# A Nanobody Against a Branchiostoma CARD Protein

The target was a CARD domain-containing protein from the lancelet Branchiostoma, possibly represented here by a single domain. Its binding site combined a helical surface with part of the N-terminal loop, and the binder was a nanobody (VHH) of 123 residues. All structures and binding effects described here were predicted by computation, and none was measured.

Target sequence: MSNQRTQNRVRSTTAPGGIPWDKEFLRKYRVELRDGMTPITLKLVLDKLMAFKVLTDEEEDLILNDGKTRKDKIRNLLDILPSKGQGAIARFKTALAQVDEPSSQLVKNLDAMEAETSLR

Starting nanobody: QVQLQESGGGLVQAGGSLRLSCAASERVEWFYAVGWFRQAPGREREFLAQINVEESSTYYAESVKDRTTISRDNAKNTVYLEMNNLNADDTGIYFCAATFDGDLLRDRTELYWGQGTQVTVSS

Structure prediction before any mutation:
Amino acid sequence: MSNQRTQNRVRSTTAPGGIPWDKEFLRKYRVELRDGMTPITLKLVLDKLMAFKVLTDEEEDLILNDGKTRKDKIRNLLDILPSKGQGAIARFKTALAQVDEPSSQLVKNLDAMEAETSLR
Amino acid sequence: QVQLQESGGGLVQAGGSLRLSCAASERVEWFYAVGWFRQAPGREREFLAQINVEESSTYYAESVKDRTTISRDNAKNTVYLEMNNLNADDTGIYFCAATFDGDLLRDRTELYWGQGTQVTVSS
């Protein structure tokens, strides 16, 4: 979510990067995220989010124990992340991009879908 | 709403030291990298140093590495820049910058920036 005044002050020679994810992104692509994460991906993502203190032990327990299916557990995760702020969502994107190749491809696919929606 | 706020600037004597602080509105651990740039009048913004959070590693521009230290205090959500043996060429506006995405800060076009703090080195 950069804005005009921030961009006017930035000078760089390279610009690698995807679309910033925010709470609206998570709402928009909820089904794709839910359906695209495997049981192994979910475990690895949760491990990374715990390591960075994005989730507390109690939150992880709620995600894993209150949901009975993988999709329910992912729904619980996606419900918690927006309340924790932009940095937590960024850590989720980073974790998802890092844990395995299918998840890295999922992130790339979602970034591409959002870019097409914005049309430029 | 990611916000970065620098403090600790001002007038310092040549040969002296500075210690700048960058307070972040998000947990420092949630950034990929946090670091410092500076801009002298009429010049382009110059990378000084960064901490990569996941690797707990530091990177410094060659021109300042011998006299510069970057550090963090996660409990205070603050990143510090210390620079010793200041001279007139160190005068400028010092900016904190951060990113959630990988790679070096100097290679990015989209960063979160603080407002900057002025450092003036007098003889």

Residues are numbered sequentially along each chain, without an antibody numbering scheme. In the starting model, the nanobody's CDR1, CDR2 and Phe100 of CDR3 met a helical patch that included target Phe52, Gln86, Gly87, Ala88, Ala90 and Arg91. A later stretch of CDR3 lay along target Thr14 and Ala15. All mutations were made in the nanobody, and each candidate was compared with the parent sequence, meaning the best design up to that point.

## Phe100Ile

The Phe100Ile candidate was expected to be a weaker binder than the parent sequence. In CDR3, the phenyl ring had rested on target Gln86, Gly87 and Ala90, whereas isoleucine yielded no reliable model of the complex. Glycine and alanine leave a shallow surface, which a flat ring probably covers better than a branched chain.

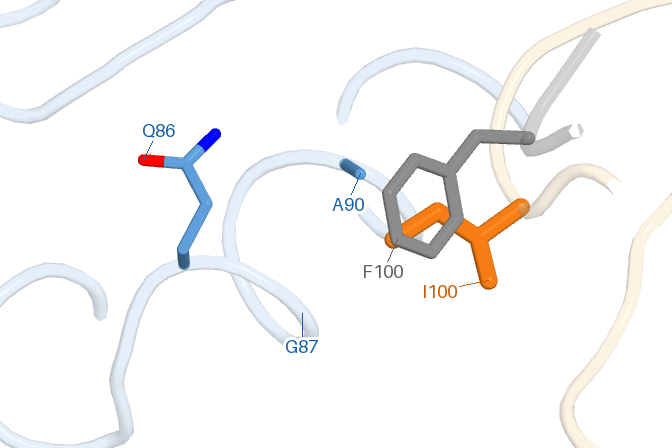
Phe100Ile beside target Gln86, Gly87 and Ala90, with the old side chain in gray, the new one in orange and target residues in blue. Here and below, any dashes link polar atoms that lie close in one sampled model; the text counts only contacts that most of the models share.

## Glu26Tyr, Arg106Asn and Asp107Gly

Together, Glu26Tyr, Arg106Asn and Asp107Gly gave an expected weaker binder. Glu26 in CDR1 had hydrogen-bonded to the backbone of target Gln86 and Gly87. In CDR3, Arg106 had grazed target Ser12 and Thr13, and the Asp107 backbone had bonded to Thr14. The candidate could not be placed with confidence, and the mutations' separate effects remained unknown.

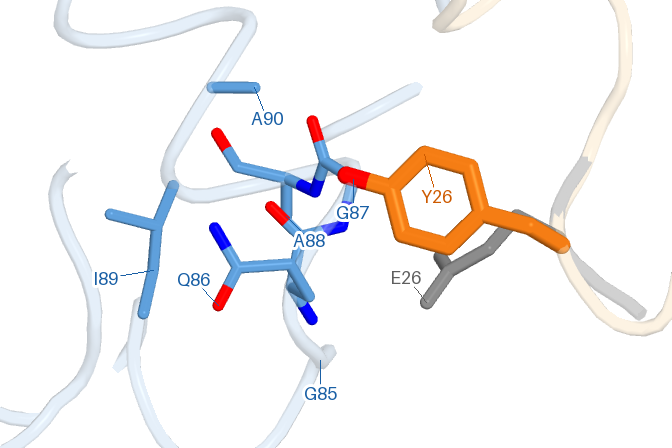
Glu26Tyr, overlaid on the earlier pose, near target Gln86, Gly87 and Ala88.

## Glu54Met

With Glu54Met, the nanobody was expected to be a comparable binder, and the parent sequence was retained. This CDR2 glutamate had touched target Phe52 and formed a salt bridge with Arg91. Methionine instead lay against Phe52, Arg91 and Thr94. As the pose shifted, nanobody Glu29 and Phe31 lost their backbone hydrogen bonds to Arg91, while Phe100 gained one. The new contacts apparently offset the lost ones.

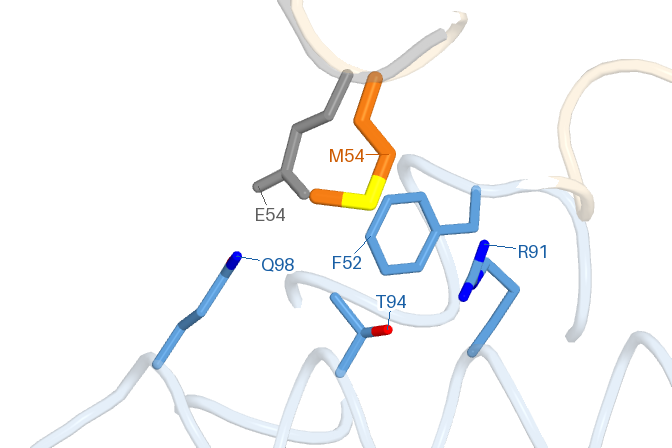
Glu54Met with target Phe52, Arg91, Thr94 and Gln98, the old binder overlaid on the new pose.

## Phe100Met

Phe100Met was expected to make the nanobody a weaker binder. No dependable pose emerged once the ring over target Gln86, Gly87 and Ala90 was gone. Methionine is hydrophobic and flexible enough to adapt to many surfaces, so the result suggested that nonpolar character alone was insufficient here.

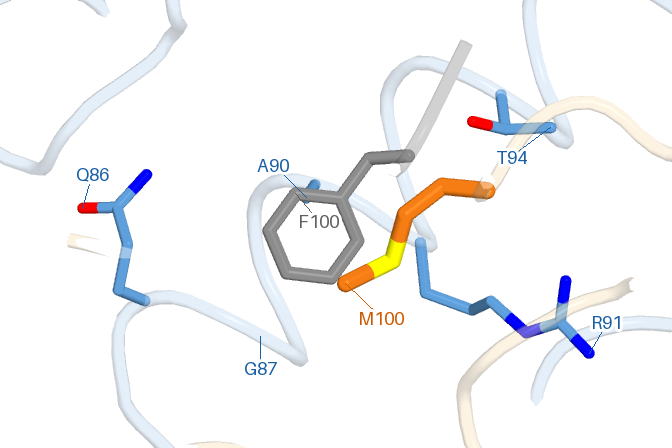
Phe100Met near target Gln86, Gly87, Ala90 and Arg91.

## Arg108Trp

The Arg108Trp candidate was expected to be neither a stronger nor a weaker binder, and it was not kept. Arg108 in CDR3 had only brushed target Thr14, Pro16 and Gly17. Tryptophan settled against Ala15, but the pose moved and nanobody Trp30 lost its backbone hydrogen bond to target Arg91.

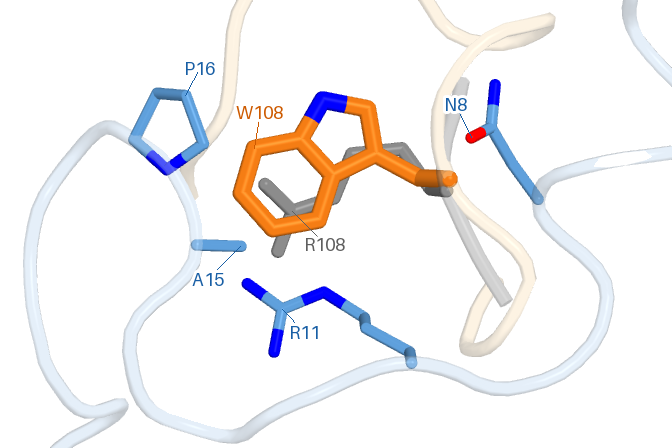
Arg108Trp near target Arg11, Ala15 and Pro16, the old binder overlaid on the new pose.

## Arg108Tyr

Arg108Tyr likewise gave an expected binder of similar strength, leaving the parent sequence in place. The arginine's glancing contacts gave way to tyrosine packing against target Thr13, in a different pose. Neither aromatic replacement seemed to find a pocket in the loop that rewarded a ring.

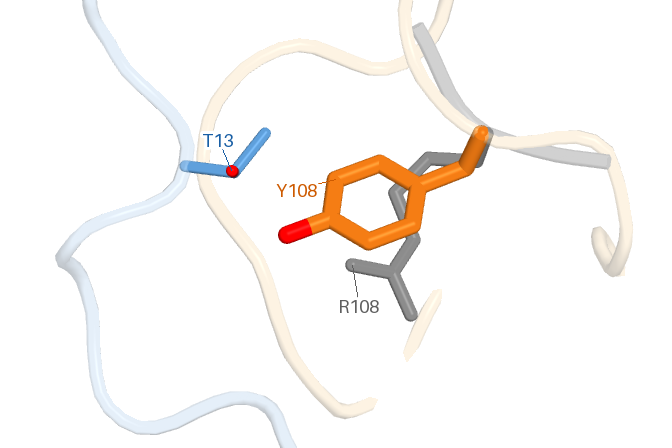
Arg108Tyr beside target Thr13, the old binder overlaid on the new pose.

## Tyr32Arg, Asp107Pro and Thr109Val

The candidate carrying Tyr32Arg, Asp107Pro and Thr109Val was expected to be a much stronger binder and became the parent sequence. Position 32 in CDR1 made only marginal contact with target Arg91 before and after. The visible change was in CDR3, where Asp107 and Thr109 had hydrogen-bonded through their backbones to target Thr14, and Thr109 had touched Ala15.

In the shifted pose, Pro107 skimmed target Pro16, Val109 packed against Gly18 and Pro20, and nanobody Arg108 formed a main-chain hydrogen bond with Gly18. Trp30 lost its backbone bond to target Arg91. Proline may have stiffened CDR3 while valine supplied a nonpolar face for the target's proline ring, but no mutation could be credited individually.

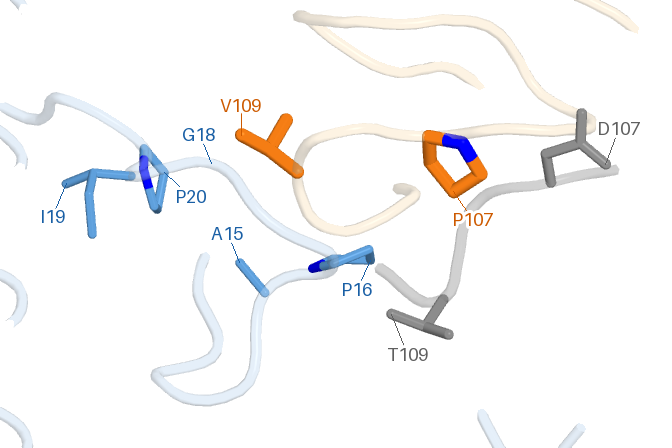
Thr109Val and Asp107Pro along target Ala15, Pro16, Gly18 and Pro20, the old binder overlaid on the new pose.

## Arg32Lys, Glu54Ile and Tyr112Leu

Combining Arg32Lys, Glu54Ile and Tyr112Leu produced an expected much weaker binder. Arg32 and the CDR3 residue Tyr112 had been peripheral to target Arg91 and Gln86, respectively, while Glu54 had packed against Phe52 and paired with Arg91. No trustworthy pose remained. Isoleucine cannot form that salt bridge, but methionine had been tolerated earlier, so loss of charge was not a sufficient explanation.

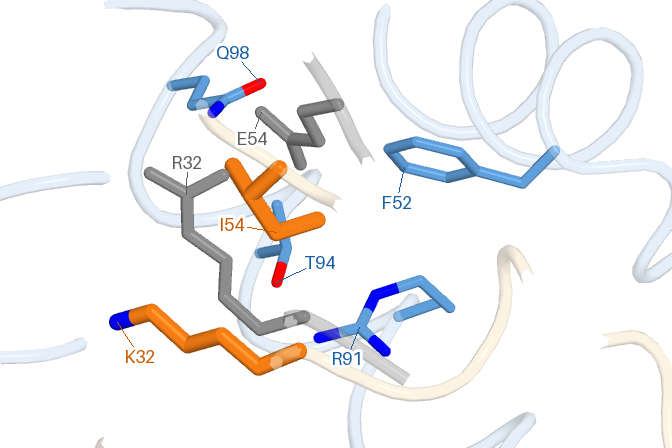
Glu54Ile and Arg32Lys near target Phe52, Arg91, Thr94 and Gln98.

## Arg108Gly

Arg108Gly alone was expected to yield a weaker binder. The main-chain bond to target Gly18 disappeared, and the glycine merely grazed Ser12, Thr13 and Thr14. In the shifted pose, nanobody Val109 also left Gly18. Glycine can still form backbone hydrogen bonds, so its extra flexibility may have unsettled the conformation that presented them.

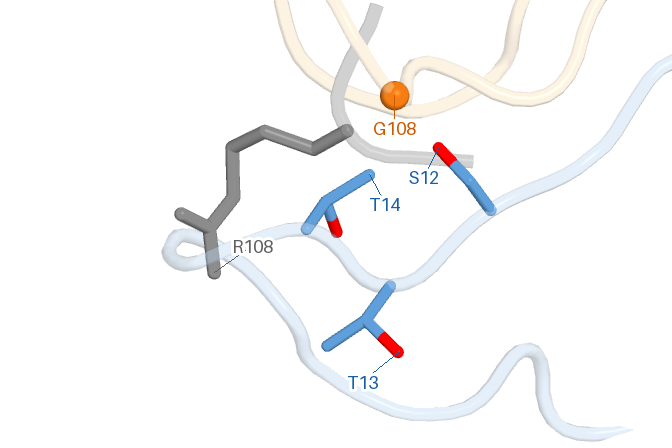
Arg108Gly near target Ser12, Thr13 and Thr14, the old binder overlaid on the new pose.

## Phe100Val

A much weaker binder was expected from Phe100Val. Phenylalanine had still covered target Gln86, Gly87 and Ala90 in the new parent sequence, and the valine candidate could not be positioned reliably. Like isoleucine and methionine, valine lacked the broad, planar face that this patch appeared to favor.

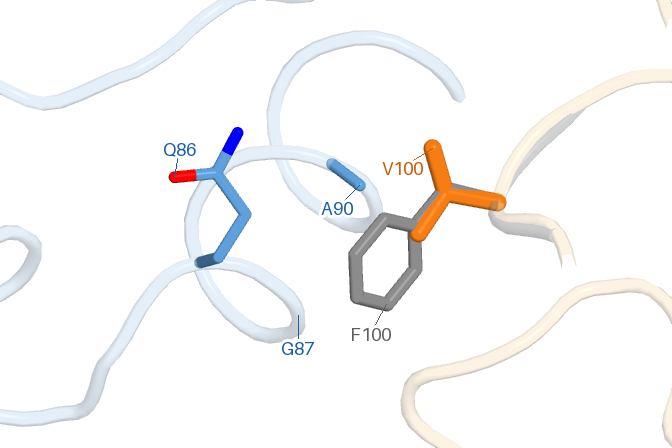
Phe100Val, overlaid on the earlier pose, beside target Gln86, Gly87 and Ala90.

## Glu29Arg, Val109Phe and Tyr112Gly

With Glu29Arg, Val109Phe and Tyr112Gly, the candidate was expected to be a far weaker binder. The Glu29 backbone in CDR1 had bonded to target Arg91, Val109 had rested on Gly18 and Pro20, and Tyr112 had lightly touched Gln86. The resulting pose was uncertain. Repulsion near Arg91, crowding at Pro20 and a loosened CDR3 were all plausible, but could not be told apart.

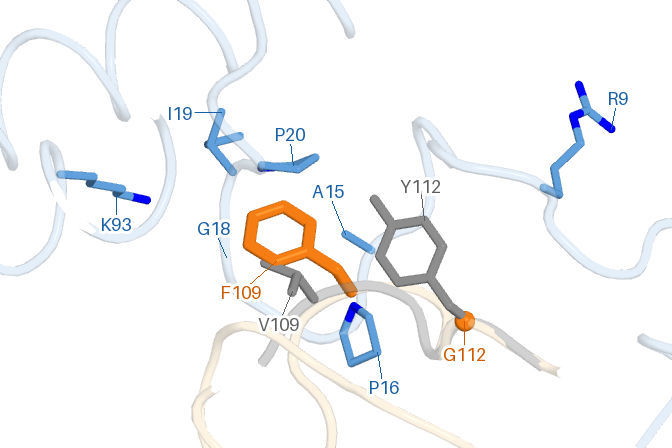
Val109Phe and Tyr112Gly, overlaid on the earlier pose, with target Pro16, Gly18, Pro20 and Lys93.

## Phe100Tyr

The Phe100Tyr candidate was expected to be a stronger binder and was carried forward as the parent sequence. The pose adjusted, but tyrosine covered the same target residues, Gln86, Gly87 and Ala90. Retaining the ring fitted the pattern at this position. The added hydroxyl had no identified hydrogen-bond partner, so the contacts did not explain the gain.

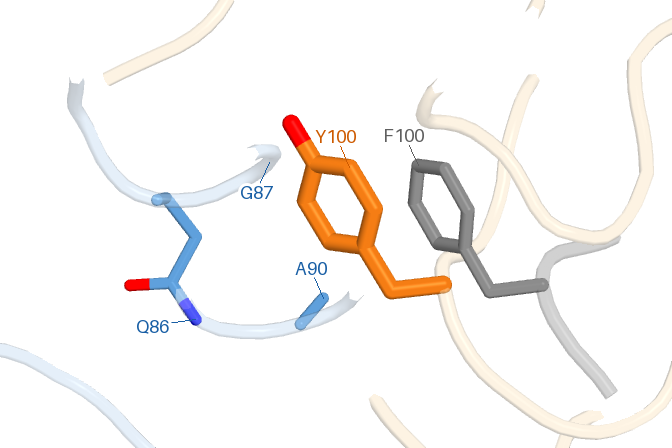
Phe100Tyr against target Gln86, Gly87 and Ala90.

## Val34Leu, Glu54Asp and Arg108Gly

The set of Val34Leu, Glu54Asp and Arg108Gly was expected to give a much weaker binder. Position 34 in CDR1 made no persistent target contact in either form. The shorter Asp54 kept the salt bridge with target Arg91 but lacked the hydrogen bond that Glu54 now made to Gln98.

Gly108 gave up main-chain bonds to target Gly17 and Gly18 for faint contact with Val10 and Ser12, and nanobody Val109 left Gly18 and Pro20 as the pose shifted. This resembled the effect of Arg108Gly alone, although the other mutations may have contributed.

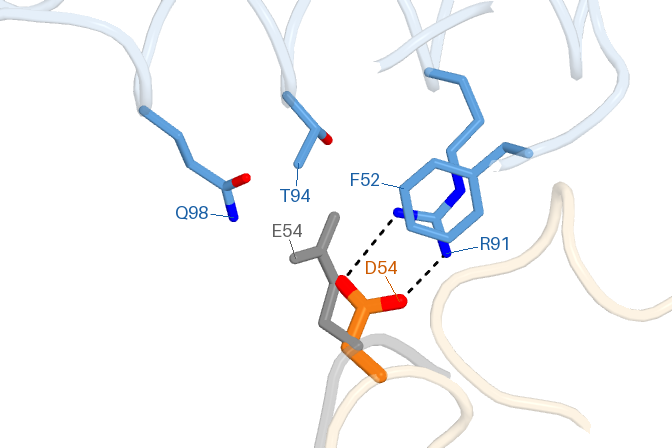
Glu54Asp near target Phe52, Arg91, Thr94 and Gln98.

## Glu26Asn, Trp30Phe and Tyr100Ile

Glu26Asn, Trp30Phe and Tyr100Ile together were expected to make a considerably weaker binder. Glu26 had bonded to the target's Gly87 backbone, and Tyr100 had covered Gln86, Gly87 and Ala90. Trp30 in CDR1 had bonded to the backbone of target Phe52 while packing among Lys53, Val54, Gly87, Ala88 and Arg91.

The candidate adopted a different pose. Asn26 bonded to the backbone of target Val99, Phe30 lay against Leu44, Lys48, Gln98 and Val99, and Ile100 met Asp47, Lys48 and Ala51. These contacts apparently did not compensate for leaving the original patch.

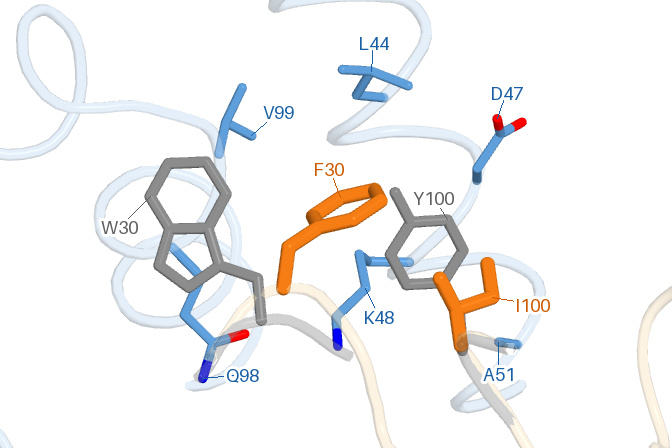
Trp30Phe and Tyr100Ile with target Leu44, Asp47, Lys48, Ala51, Gln98 and Val99, the old binder overlaid on the new pose.

## Glu29Tyr

On its own, Glu29Tyr gave an expected much weaker binder. Glu29 had bonded to target Arg91 through its backbone, which tyrosine also possesses, yet no convincing pose was found. The contacts did not account for this. The negative charge may have suited a region containing target Lys53 and Arg91, consistent with the earlier candidate containing Glu29Arg.

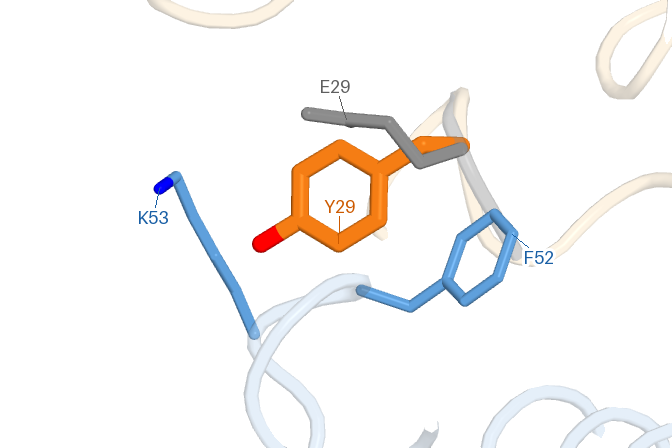
Glu29Tyr, overlaid on the earlier pose, near target Phe52 and Lys53.

## Pro107Tyr

The nanobody with Pro107Tyr was expected to be a far weaker binder. Proline had scarcely touched target Pro16, whereas tyrosine packed against Arg5 and Arg9. The pose shifted, however, and nanobody Arg108 lost its main-chain bonds to target Gly17 and Gly18, while Trp30 lost contact with Lys53. Proline's value therefore probably lay in shaping CDR3.

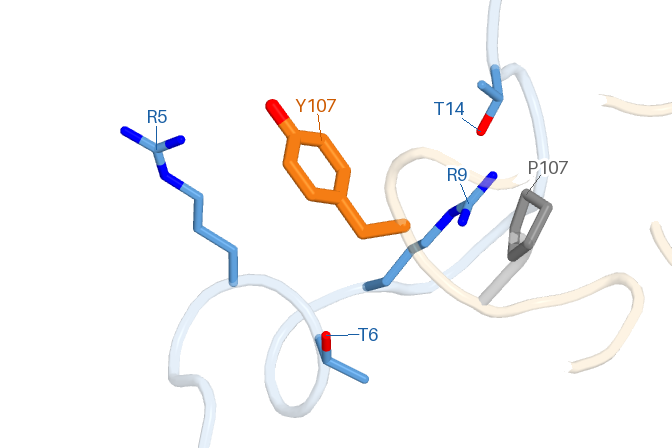
Pro107Tyr near target Arg5, Thr6, Arg9 and Thr14, the old binder overlaid on the new pose.

## Trp30Phe, Arg108Gly and Val109Gly

A much weaker binder was expected when Trp30Phe, Arg108Gly and Val109Gly were combined. Phenylalanine lacked the indole NH available for bonding to the target's Phe52 backbone, and the glycines replaced residues that had held target Gly17, Gly18 and Pro20. With both parts of the interface altered, no reliable pose was obtained and no single cause could be assigned.

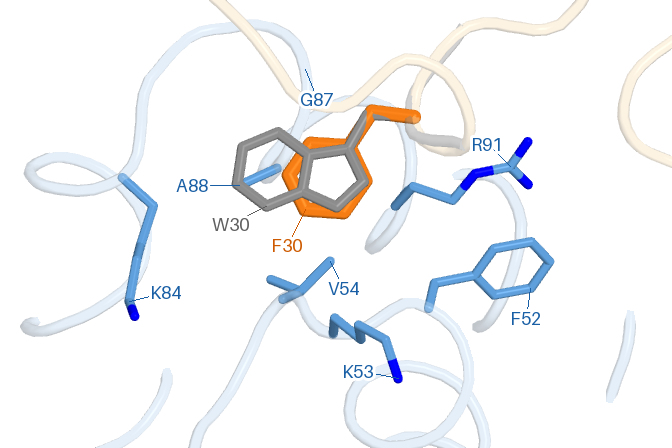
Trp30Phe, overlaid on the earlier pose, among target Phe52, Lys53, Val54, Gly87, Ala88 and Arg91.

## What the target favored

The best design carried Tyr32Arg, Phe100Tyr, Asp107Pro and Thr109Val. It had a confidently modelled interface and was expected to be a much stronger binder than the starting nanobody.

Final nanobody: QVQLQESGGGLVQAGGSLRLSCAASERVEWFRAVGWFRQAPGREREFLAQINVEESSTYYAESVKDRTTISRDNAKNTVYLEMNNLNADDTGIYFCAATYDGDLLRPRVELYWGQGTQVTVSS

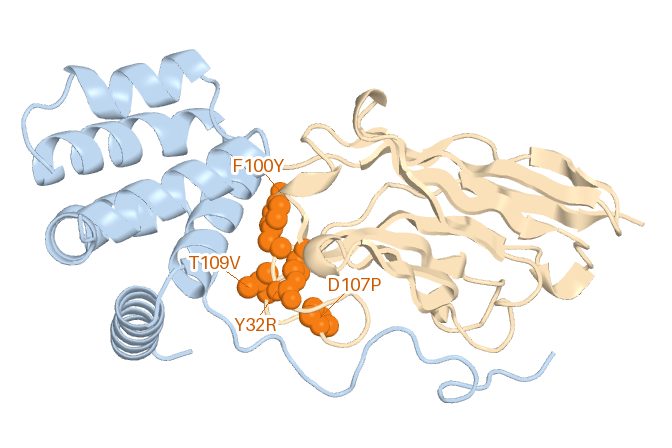
The final complex, with the target in pale blue, the nanobody in pale orange and side chains that differ from the start as orange spheres.

On the helical patch, the predictions favored an aromatic ring at nanobody position 100, preferably tyrosine, over target Gln86, Gly87 and Ala90. Nanobody Trp30 supplied broad packing and a bond to the target's Phe52 backbone, and Glu26 bonded to the Gly87 backbone, although neither was mutated alone. Target Arg91 was held by the backbones of nanobody Glu29 and Phe31 and by a salt bridge from Glu54, where methionine had been tolerated in the starting design.

Along the target's N-terminal loop, the predictions favored a seemingly constrained CDR3, with Pro107 setting its shape, Arg108 pairing through its backbone with target Gly17 and Gly18, and a compact, nonpolar Val109 against Gly18 and Pro20. The framework residues Phe37 and Arg45 added packing against target Val10. The predictions argued against aliphatic side chains at position 100, glycine at 108, and tyrosine at 29 or 107.